Nanobody variants against a DUF1233 family excisionase

The target is a DUF1233 family excisionase from Alkalinema sp. RU_4_3.

Target sequence: MNRDLMRGSEVRALLGISKKTLQRYRDDDWHEGIHYFKPKQQCYYNRPLIEDWIRNHGSDPAAHQRAMEAWLKANQTQKRSRG

Starting nanobody, numbered sequentially along the chain: QVQLQESGGGLVQAGGSLRLSCAASGNVIIIKQMGWYRQAPGKERELVASITNKGGTYYADSVKGRFTISRDNAKNTVYLQMNSLKPEDTAVYYCAAANSANSRTARLPESSVYYWGQGTQVTVSS

Predicted complex (target, then binder):
Amino acid sequence: MNRDLMRGSEVRALLGISKKTLQRYRDDDWHEGIHYFKPKQQCYYNRPLIEDWIRNHGSDPAAHQRAMEAWLKANQTQKRSRG
Amino acid sequence: QVQLQESGGGLVQAGGSLRLSCAASGNVIIIKQMGWYRQAPGKERELVASITNKGGTYYADSVKGRFTISRDNAKNTVYLQMNSLKPEDTAVYYCAAANSANSRTARLPESSVYYWGQGTQVTVSS
Repeated sequence: MNRDLMRGSEVRALLGISKKTLQRYRDDDWHEGIHYFKPKQQCYYNRPLIEDWIRNHGSDPAAHQRAMEAWLKANQTQKRSRG
Repeated sequence: QVQLQESGGGLVQAGGSLRLSCAASGNVIIIKQMGWYRQAPGKERELVASITNKGGTYYADSVKGRFTISRDNAKNTVYLQMNSLKPEDTAVYYCAAANSANSRTARLPESSVYYWGQGTQVTVSS
């Protein structure tokens, strides 16, 4: 099942938020390369981490921090450092 | 798994200048905001200045016009240029980082800080 990515419209429907609020979440709360990806002009969103953020950001931010770090560890084999 | 390393503290005469640096390493992609706190003996830790990844800045009233915070994104390093130093600026200065930002105010509340440096002493003599 390839349900791990959402388009911006799906995220807005899930959260009941405007495009402007979605942009604010990208700017303030979400991390490119973790919560969302921008291969060209459009953003694609990491469904498991967005859903974890919804559940945990307000009540247990440490749980969400651990979820982000676990995802990074599992997926960092493809990343290269830039110097 | 973010580490913050401060440098640039020391002893300086009143009216002098110092530049603090804070280099971030590890999973730096998760940092959204960085700043400087300070704590003088017998006082609570207070926010001095902060900067978001988009360049918004905040300054405490006591340092406005004298201190400048800046960021080198290529080095994952934040600087605090401290000019016209006063004895009241004497404190341990701590680098602080958070995984979220406030793009409206650029404030960095202590409760939002996830990562702290070890601190660097700044002493301003009369």

Every structure and binding outcome described here is a computational prediction, not a measurement.

1. In this model, Ile31Leu/Ser100Asp appears to leave the binder worse at binding the target. The original side chains only graze the target, Ile31 at His31 and Ser100 at Asp28 and Asp29, and the mutant cannot be placed reliably. A new carboxylate beside these aspartates may be repelled, though the two changes are not tested separately.

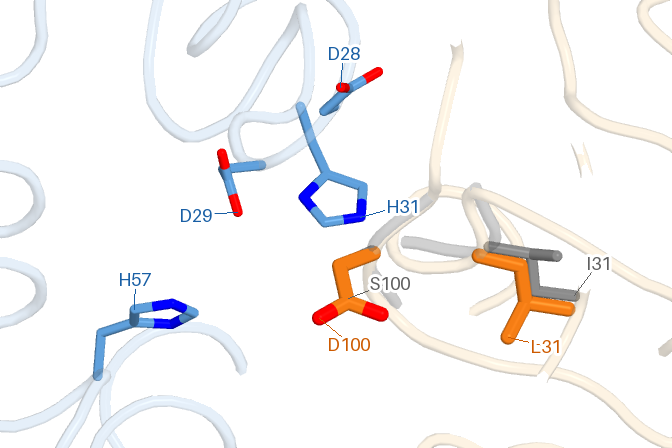
Ser100Asp and Ile31Leu near target Asp28, Asp29 and His31, with old side chains gray, new ones orange and target residues blue. These views use one predicted model apiece and draw its polar contacts as dashes; the text goes by what most predictions agree on, which may be fewer bonds.

2. Applied to the parent sequence, still the starting design, Ile30Val/Lys32Leu/Lys54Arg/Ala101Leu is predicted to disfavor binding. No dependable complex emerges. In the parent, Lys32 of CDR1 hydrogen-bonds to the backbone of target Arg26, Asp27 and Trp30, which a leucine side chain cannot do. Also altered are Lys54, which forms a salt bridge with target Asp27, and two residues that bond to the target backbone or through their own, so the cause remains open.

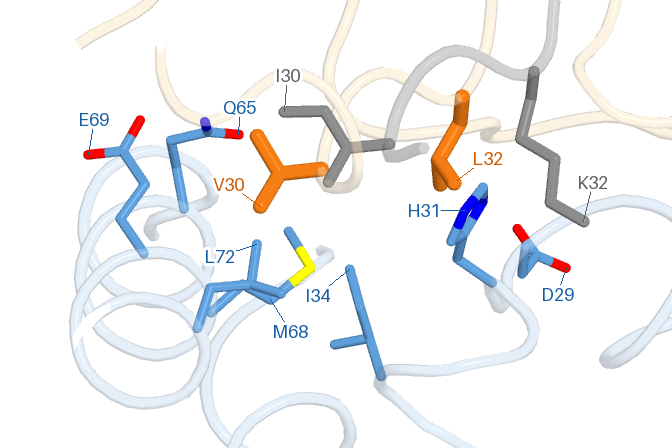
Lys32Leu and Ile30Val with target Asp29, His31, Ile34 and Met68.

3. The predicted result for Ile29Leu/Asn99Phe/Asn102Ser is a setback. Asn99 of CDR3 ordinarily hydrogen-bonds to target His31 and Gln65, while Ile29 rests against target Leu72. The mutant has no trustworthy binding mode, perhaps because phenylalanine is too bulky and nonpolar for position 99.

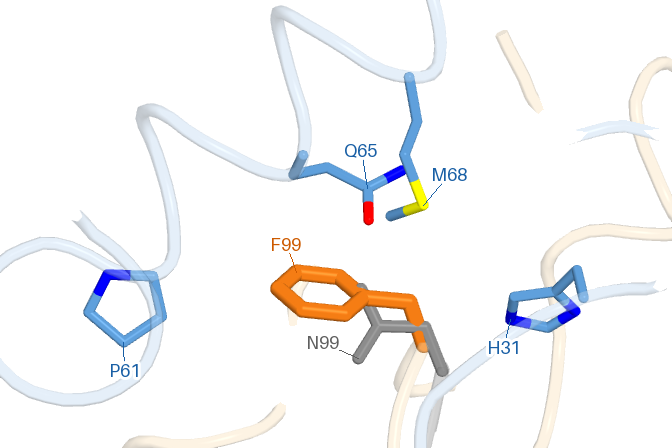
Asn99Phe with target His31, Pro61, Gln65 and Met68.

4. For Ile30Phe/Gly56Asn/Ser100Lys/Ala101Val, the model expects binding to hold. Phe30 gives up a backbone hydrogen bond to target His31 and settles against target Ile34, Met68, Glu69 and Leu72, a largely hydrophobic patch. Val101 keeps its backbone bond to target Asp28 and adds packing there, while Lys100 remains peripheral and Asn56 makes no lasting contact. The added packing brings no net gain, and the parent stays.

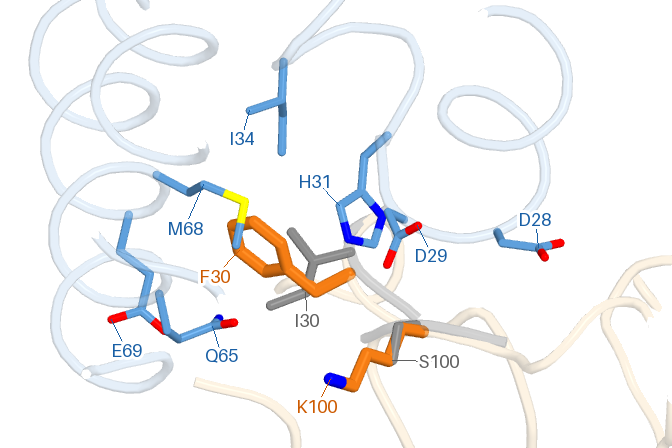
Ile30Phe and Ser100Lys with target Asp28, Asp29, Ile34, Met68 and Glu69.

5. For the Asn102Ile/Tyr115Trp mutant, predicted binding is essentially unchanged. Tryptophan lacks the hydroxyl of Tyr115, and the hydrogen bond to target Gln65 disappears. Position 102 only brushes target Asp28 with either side chain. The tyrosine's bond thus seems dispensable here.

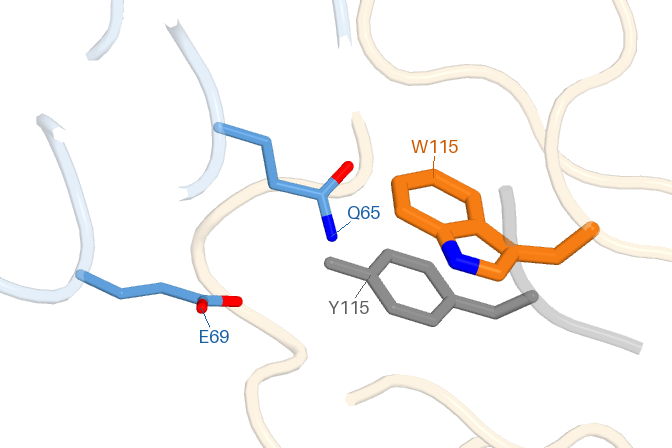
Tyr115Trp with target Gln65 and Glu69.

6. In this model, Asn27Asp/Lys32Asn/Ala101Phe appears to weaken binding. The binder's position on the target becomes uncertain. Asparagine may be too short to reach the backbone groups held by Lys32. The mutant also adds a charge where Asn27 meets target Leu72, and a large ring where Ala101 pairs with the backbone of target Asp28; either could contribute.

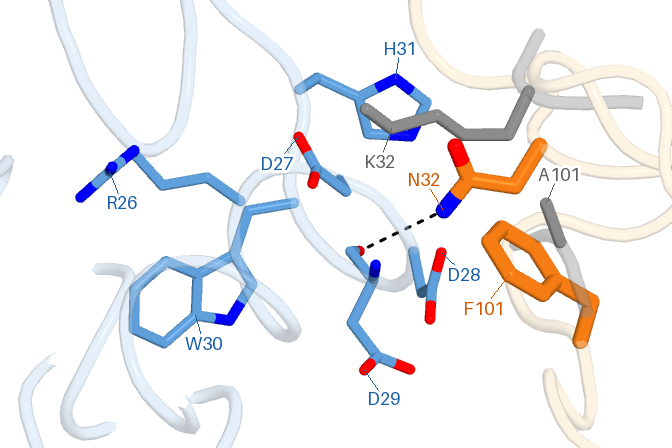
Lys32Asn and Ala101Phe with target residues Arg26 through His31.

7. Applied to the parent sequence, Ile31Val/Asn99Ser/Ser103Asp disfavors predicted binding. No reliable complex is obtained. Ser103 normally hydrogen-bonds to target Asp28, so an aspartate here would set like charges together. That is a plausible cause, but the effect of shortening binder residues 31 and 99 cannot be separated from it.

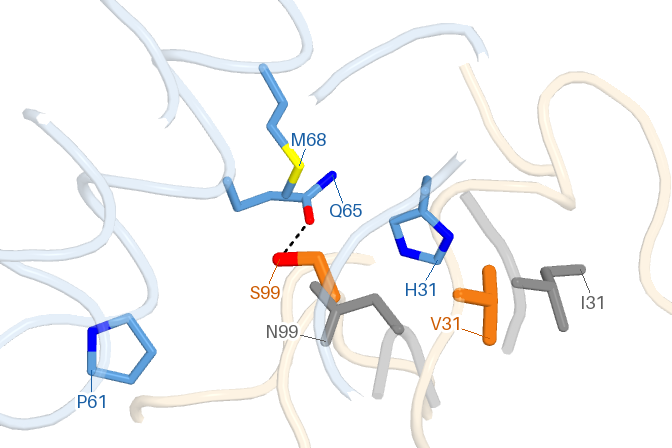
Asn99Ser and Ile31Val with target His31, Pro61, Gln65 and Met68.

8. In computed terms, Lys32Met/Asn102His is a neutral change. Met32 loses the lysine's hydrogen bonds but still lies against target Asp28 and His31, and His102 stays marginal. Binder Asn99 also loses its bonds, while Asn27 gains a hydrogen bond to target Glu69 and Ile30 reaches target Gln65. A long, flexible side chain at position 32 can apparently suffice without a charge when other contacts readjust.

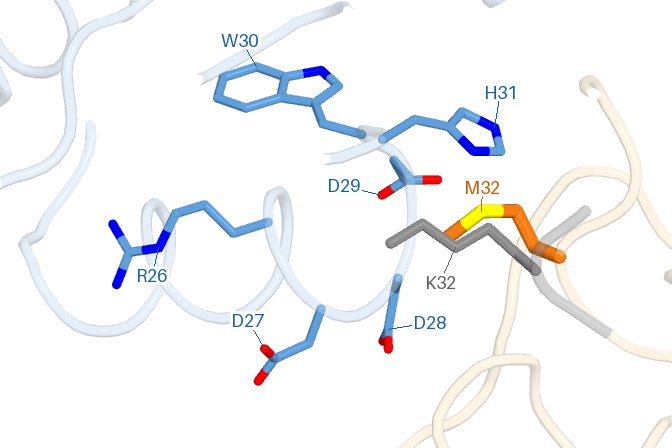
Lys32Met with target residues Arg26 through His31.

9. For Ile30Phe/Ser100Arg, the model expects binding to rise. Phe30 again covers target Ile34, Met68, Glu69 and Leu72, although Tyr115 loses its bond to target Gln65. Arg100 makes only slight contact with target Asp28 and Asp29, but its charge complements theirs. Phenylalanine gives no gain in mutant 4, so arginine or the absence of that mutant's other changes may matter. This becomes the parent sequence.

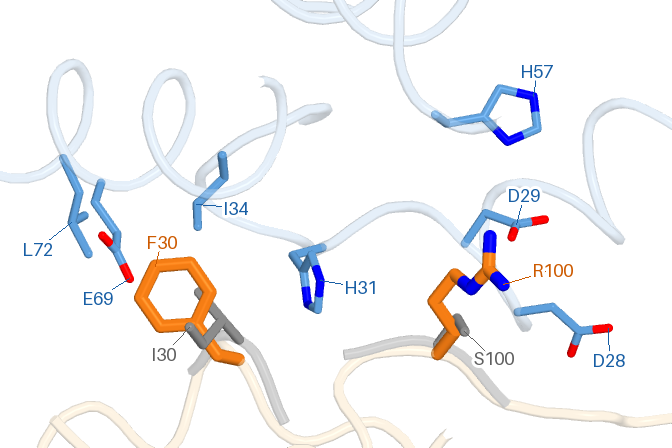
Ile30Phe and Ser100Arg with target Asp28, Asp29, Ile34, Glu69 and Leu72.

10. The Lys32Asn/Lys54His/Arg100Lys/Asn102Leu mutant is predicted to bind far worse. It cannot be positioned with confidence. Replacing Lys32 and Lys54 removes the amino groups that engage the target backbone and the side chain of target Asp27. Losing positive charge opposite this acidic stretch is a likely, though not isolated, cause.

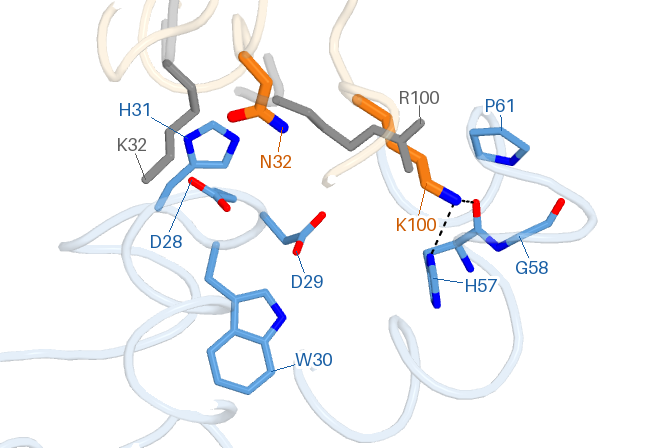
Lys32Asn and Arg100Lys with target Asp28, Asp29, Trp30 and His31.

11. In this model, Phe30Leu/Thr52Ser/Tyr114Phe appears to leave binding no better or worse. Leu30 retains target Met68, Glu69 and Leu72 but no longer reaches Ile34. Phe114 extends the tyrosine's contact with target Gln65 to Pro61 and Ala62, nonpolar neighbors that suit a ring without a hydroxyl. Ser52 stays off the interface, and Ala101 loses its packing against target Asp28. The parent is retained.

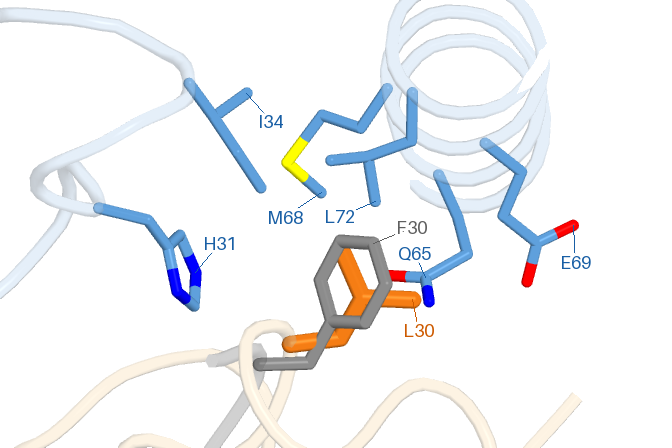
Phe30Leu with target Ile34, Met68, Glu69 and Leu72.

12. Applied to the parent sequence, Phe30Leu/Asn99Ser/Ala101Val/Tyr114Phe is predicted to favor binding. Leu30 now covers the whole patch, including target Ile34, and Phe114 again spans target Pro61, Ala62 and Gln65. Ser99 preserves the hydrogen bonds to target His31 and Gln65, Val101 holds target Asp28, and binder Asn27 and Ile29 close against target Leu72. Comparison with mutant 11 suggests that Ser99, Val101 or both help. All four changes are carried forward.

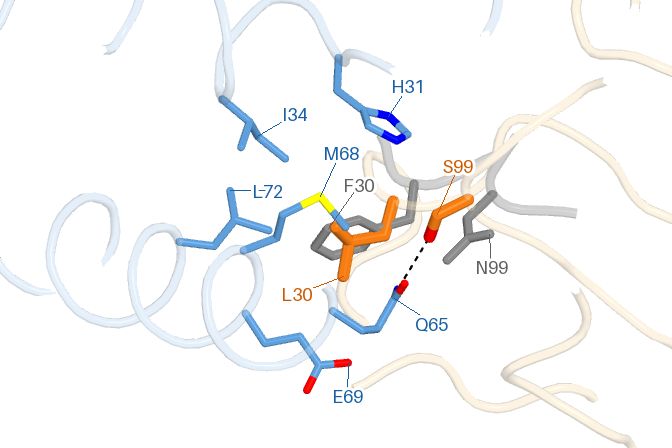
Phe30Leu and Asn99Ser with target His31, Ile34, Gln65, Met68 and Leu72.

13. The predicted result for Leu30Phe/Val101Ala is a large setback. Both restored residues touch the same target residues as those they replace, so their own contacts do not explain it. Elsewhere, binder Asn27 and Ile29 leave target Leu72, and Tyr115 loses a hydrogen bond to target Glu69. In this background, Leu30 and Val101 together may seat the neighboring residues better.

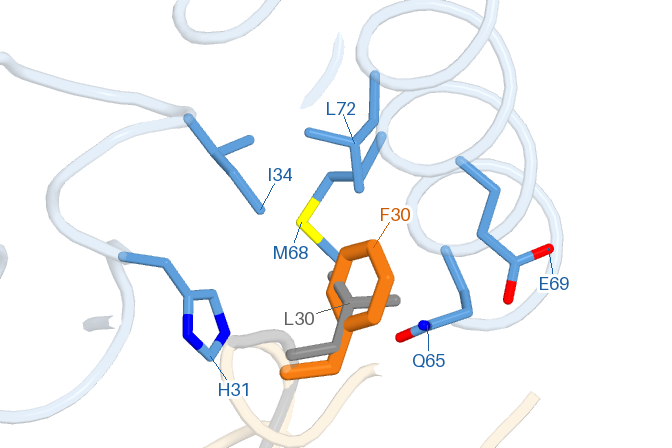
Leu30Phe with target Ile34, Met68, Glu69 and Leu72.

14. For Leu30Ile/Lys54Ser/Ser99Leu/Val101Leu, the model expects binding to fall sharply. No credible arrangement is found. Ser54 cannot form the salt bridge to target Asp27, Leu99 puts a nonpolar group at a hydrogen-bonding site, and the side chains facing the target's hydrophobic patch and Asp28 both change shape. Any of these could be responsible.

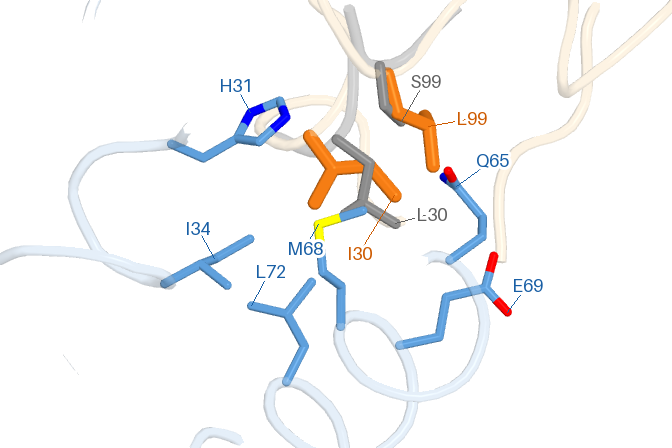
Leu30Ile and Ser99Leu, overlaid on the parent's pose, with target His31, Ile34, Gln65 and Met68.

15. For the Leu30Ile/Val101His mutant, the predicted interface binds far worse. Ile30 touches target Ile34 and Glu69 but misses Met68 and Leu72. His101 keeps the backbone bond to target Asp28 and adds a bond to the backbone of target Asp27, yet loses the valine's packing. The new polar contact apparently cannot make up for the lost packing.

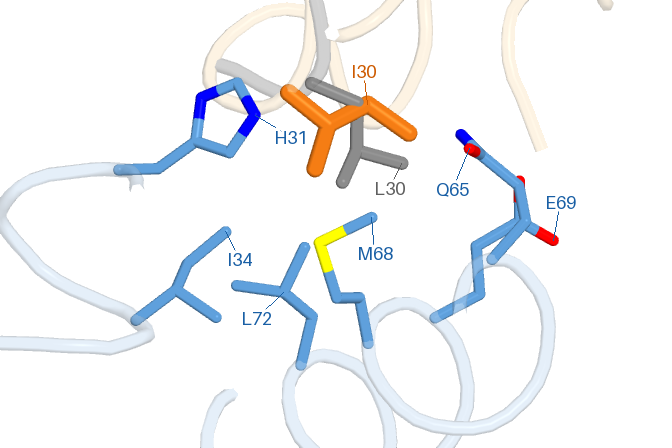
Leu30Ile with target Ile34, Met68, Glu69 and Leu72.

16. In this model, Leu30Ile/Ser99Asn/Phe114Tyr appears to leave the binder much worse at binding. Ile30 abandons the hydrophobic patch and returns to its backbone bond with target His31. Tyr114 keeps only target Gln65, whereas Asn99 maintains the serine's bonds and adds contact with target Met68. As in mutant 15, isoleucine covers the patch poorly, possibly because it branches closer to the backbone than leucine.

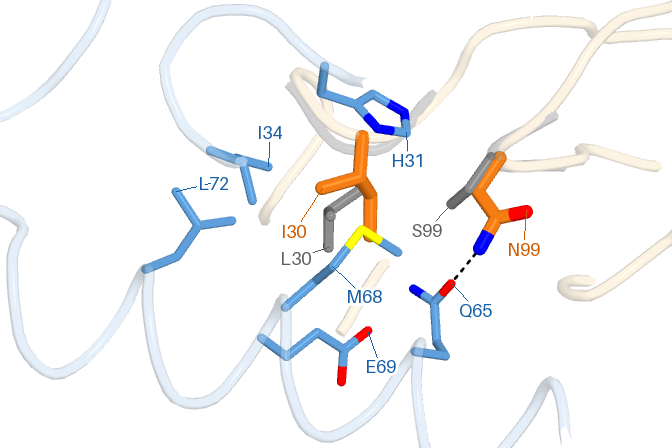
Leu30Ile and Ser99Asn with target His31, Ile34, Gln65, Met68 and Leu72.

17. Applied to the parent sequence, Ile29Pro/Ile31Leu/Lys32Arg/Tyr115Arg disfavors binding in the prediction. Pro29, which has no backbone NH, loses the hydrogen bond to target His31 along with contact with Ile34 and Leu72. Arg32 still bonds to the target backbone, but Leu31 disengages and Arg115 forfeits the tyrosine's bonds to target Gln65 and Glu69. Binder Leu30 also slips off target Met68 and Glu69, suggesting a wider displacement of CDR1.

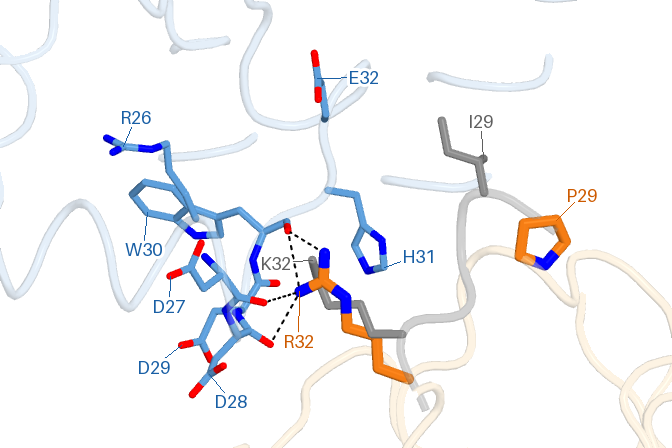
Lys32Arg and Ile29Pro with target residues Arg26 through Glu32.

18. The computed result for Thr52Ser/Asn53Lys/Ser112Asp is an improvement. None of these positions makes sustained contact with the target before or after, so direct contacts do not explain the gain. An effect on loop conformation or longer-range electrostatics is possible. The changes are kept.

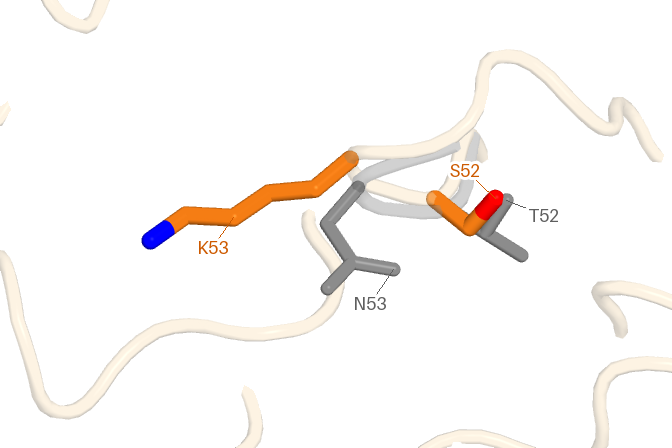
Asn53Lys and Thr52Ser, with no target residue near enough to be drawn.

Mutant 18 is the best design overall. It is predicted to bind far better than the starting nanobody, with moderate confidence in the modelled interface. Relative to the start, it carries Ile30Leu/Thr52Ser/Asn53Lys/Asn99Ser/Ser100Arg/Ala101Val/Ser112Asp/Tyr114Phe.

Final sequence: QVQLQESGGGLVQAGGSLRLSCAASGNVILIKQMGWYRQAPGKERELVASISKKGGTYYADSVKGRFTISRDNAKNTVYLQMNSLKPEDTAVYYCAAASRVNSRTARLPESDVFYWGQGTQVTVSS

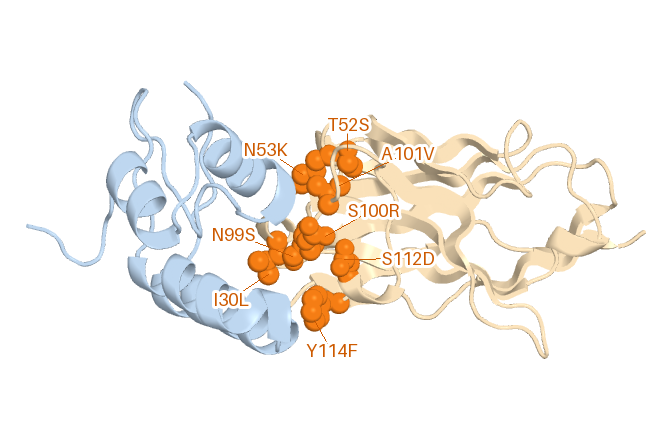
The final complex, with the target pale blue, the binder pale orange and side chains that differ from the start as orange spheres.

The predictions favor a binder that combines nonpolar packing with positive charge. On the target's hydrophobic side, Leu30 covers Met68, Glu69 and Leu72, and Ile29 contacts Gly33, Ile34 and Leu72 while bonding to His31 through its backbone. Binder Phe114 lies along target Pro61, Ala62 and Gln65. A small polar residue at binder position 99 bonds to target His31 and Gln65, and Tyr115 adds bonds to target Gln65 and Glu69.

Opposite the target's acidic run, Asp27 to Asp29, the predictions favor a long side chain at position 32, where lysine bonds to the backbone, and arginine at 100, which forms a salt bridge with Asp29 in the final model. Compact Val101 and polar Ser103 both engage target Asp28. Lys54 is retained, although its earlier salt bridge is not among the final contacts.

The predictions argue against aspartate at binder positions 100 and 103, leucine or asparagine at 32, large nonpolar residues at 99, anything larger than valine at 101, proline at 29, and isoleucine in place of Leu30. Because every mutant combines several changes, these preferences are inferences from combinations rather than isolated effects.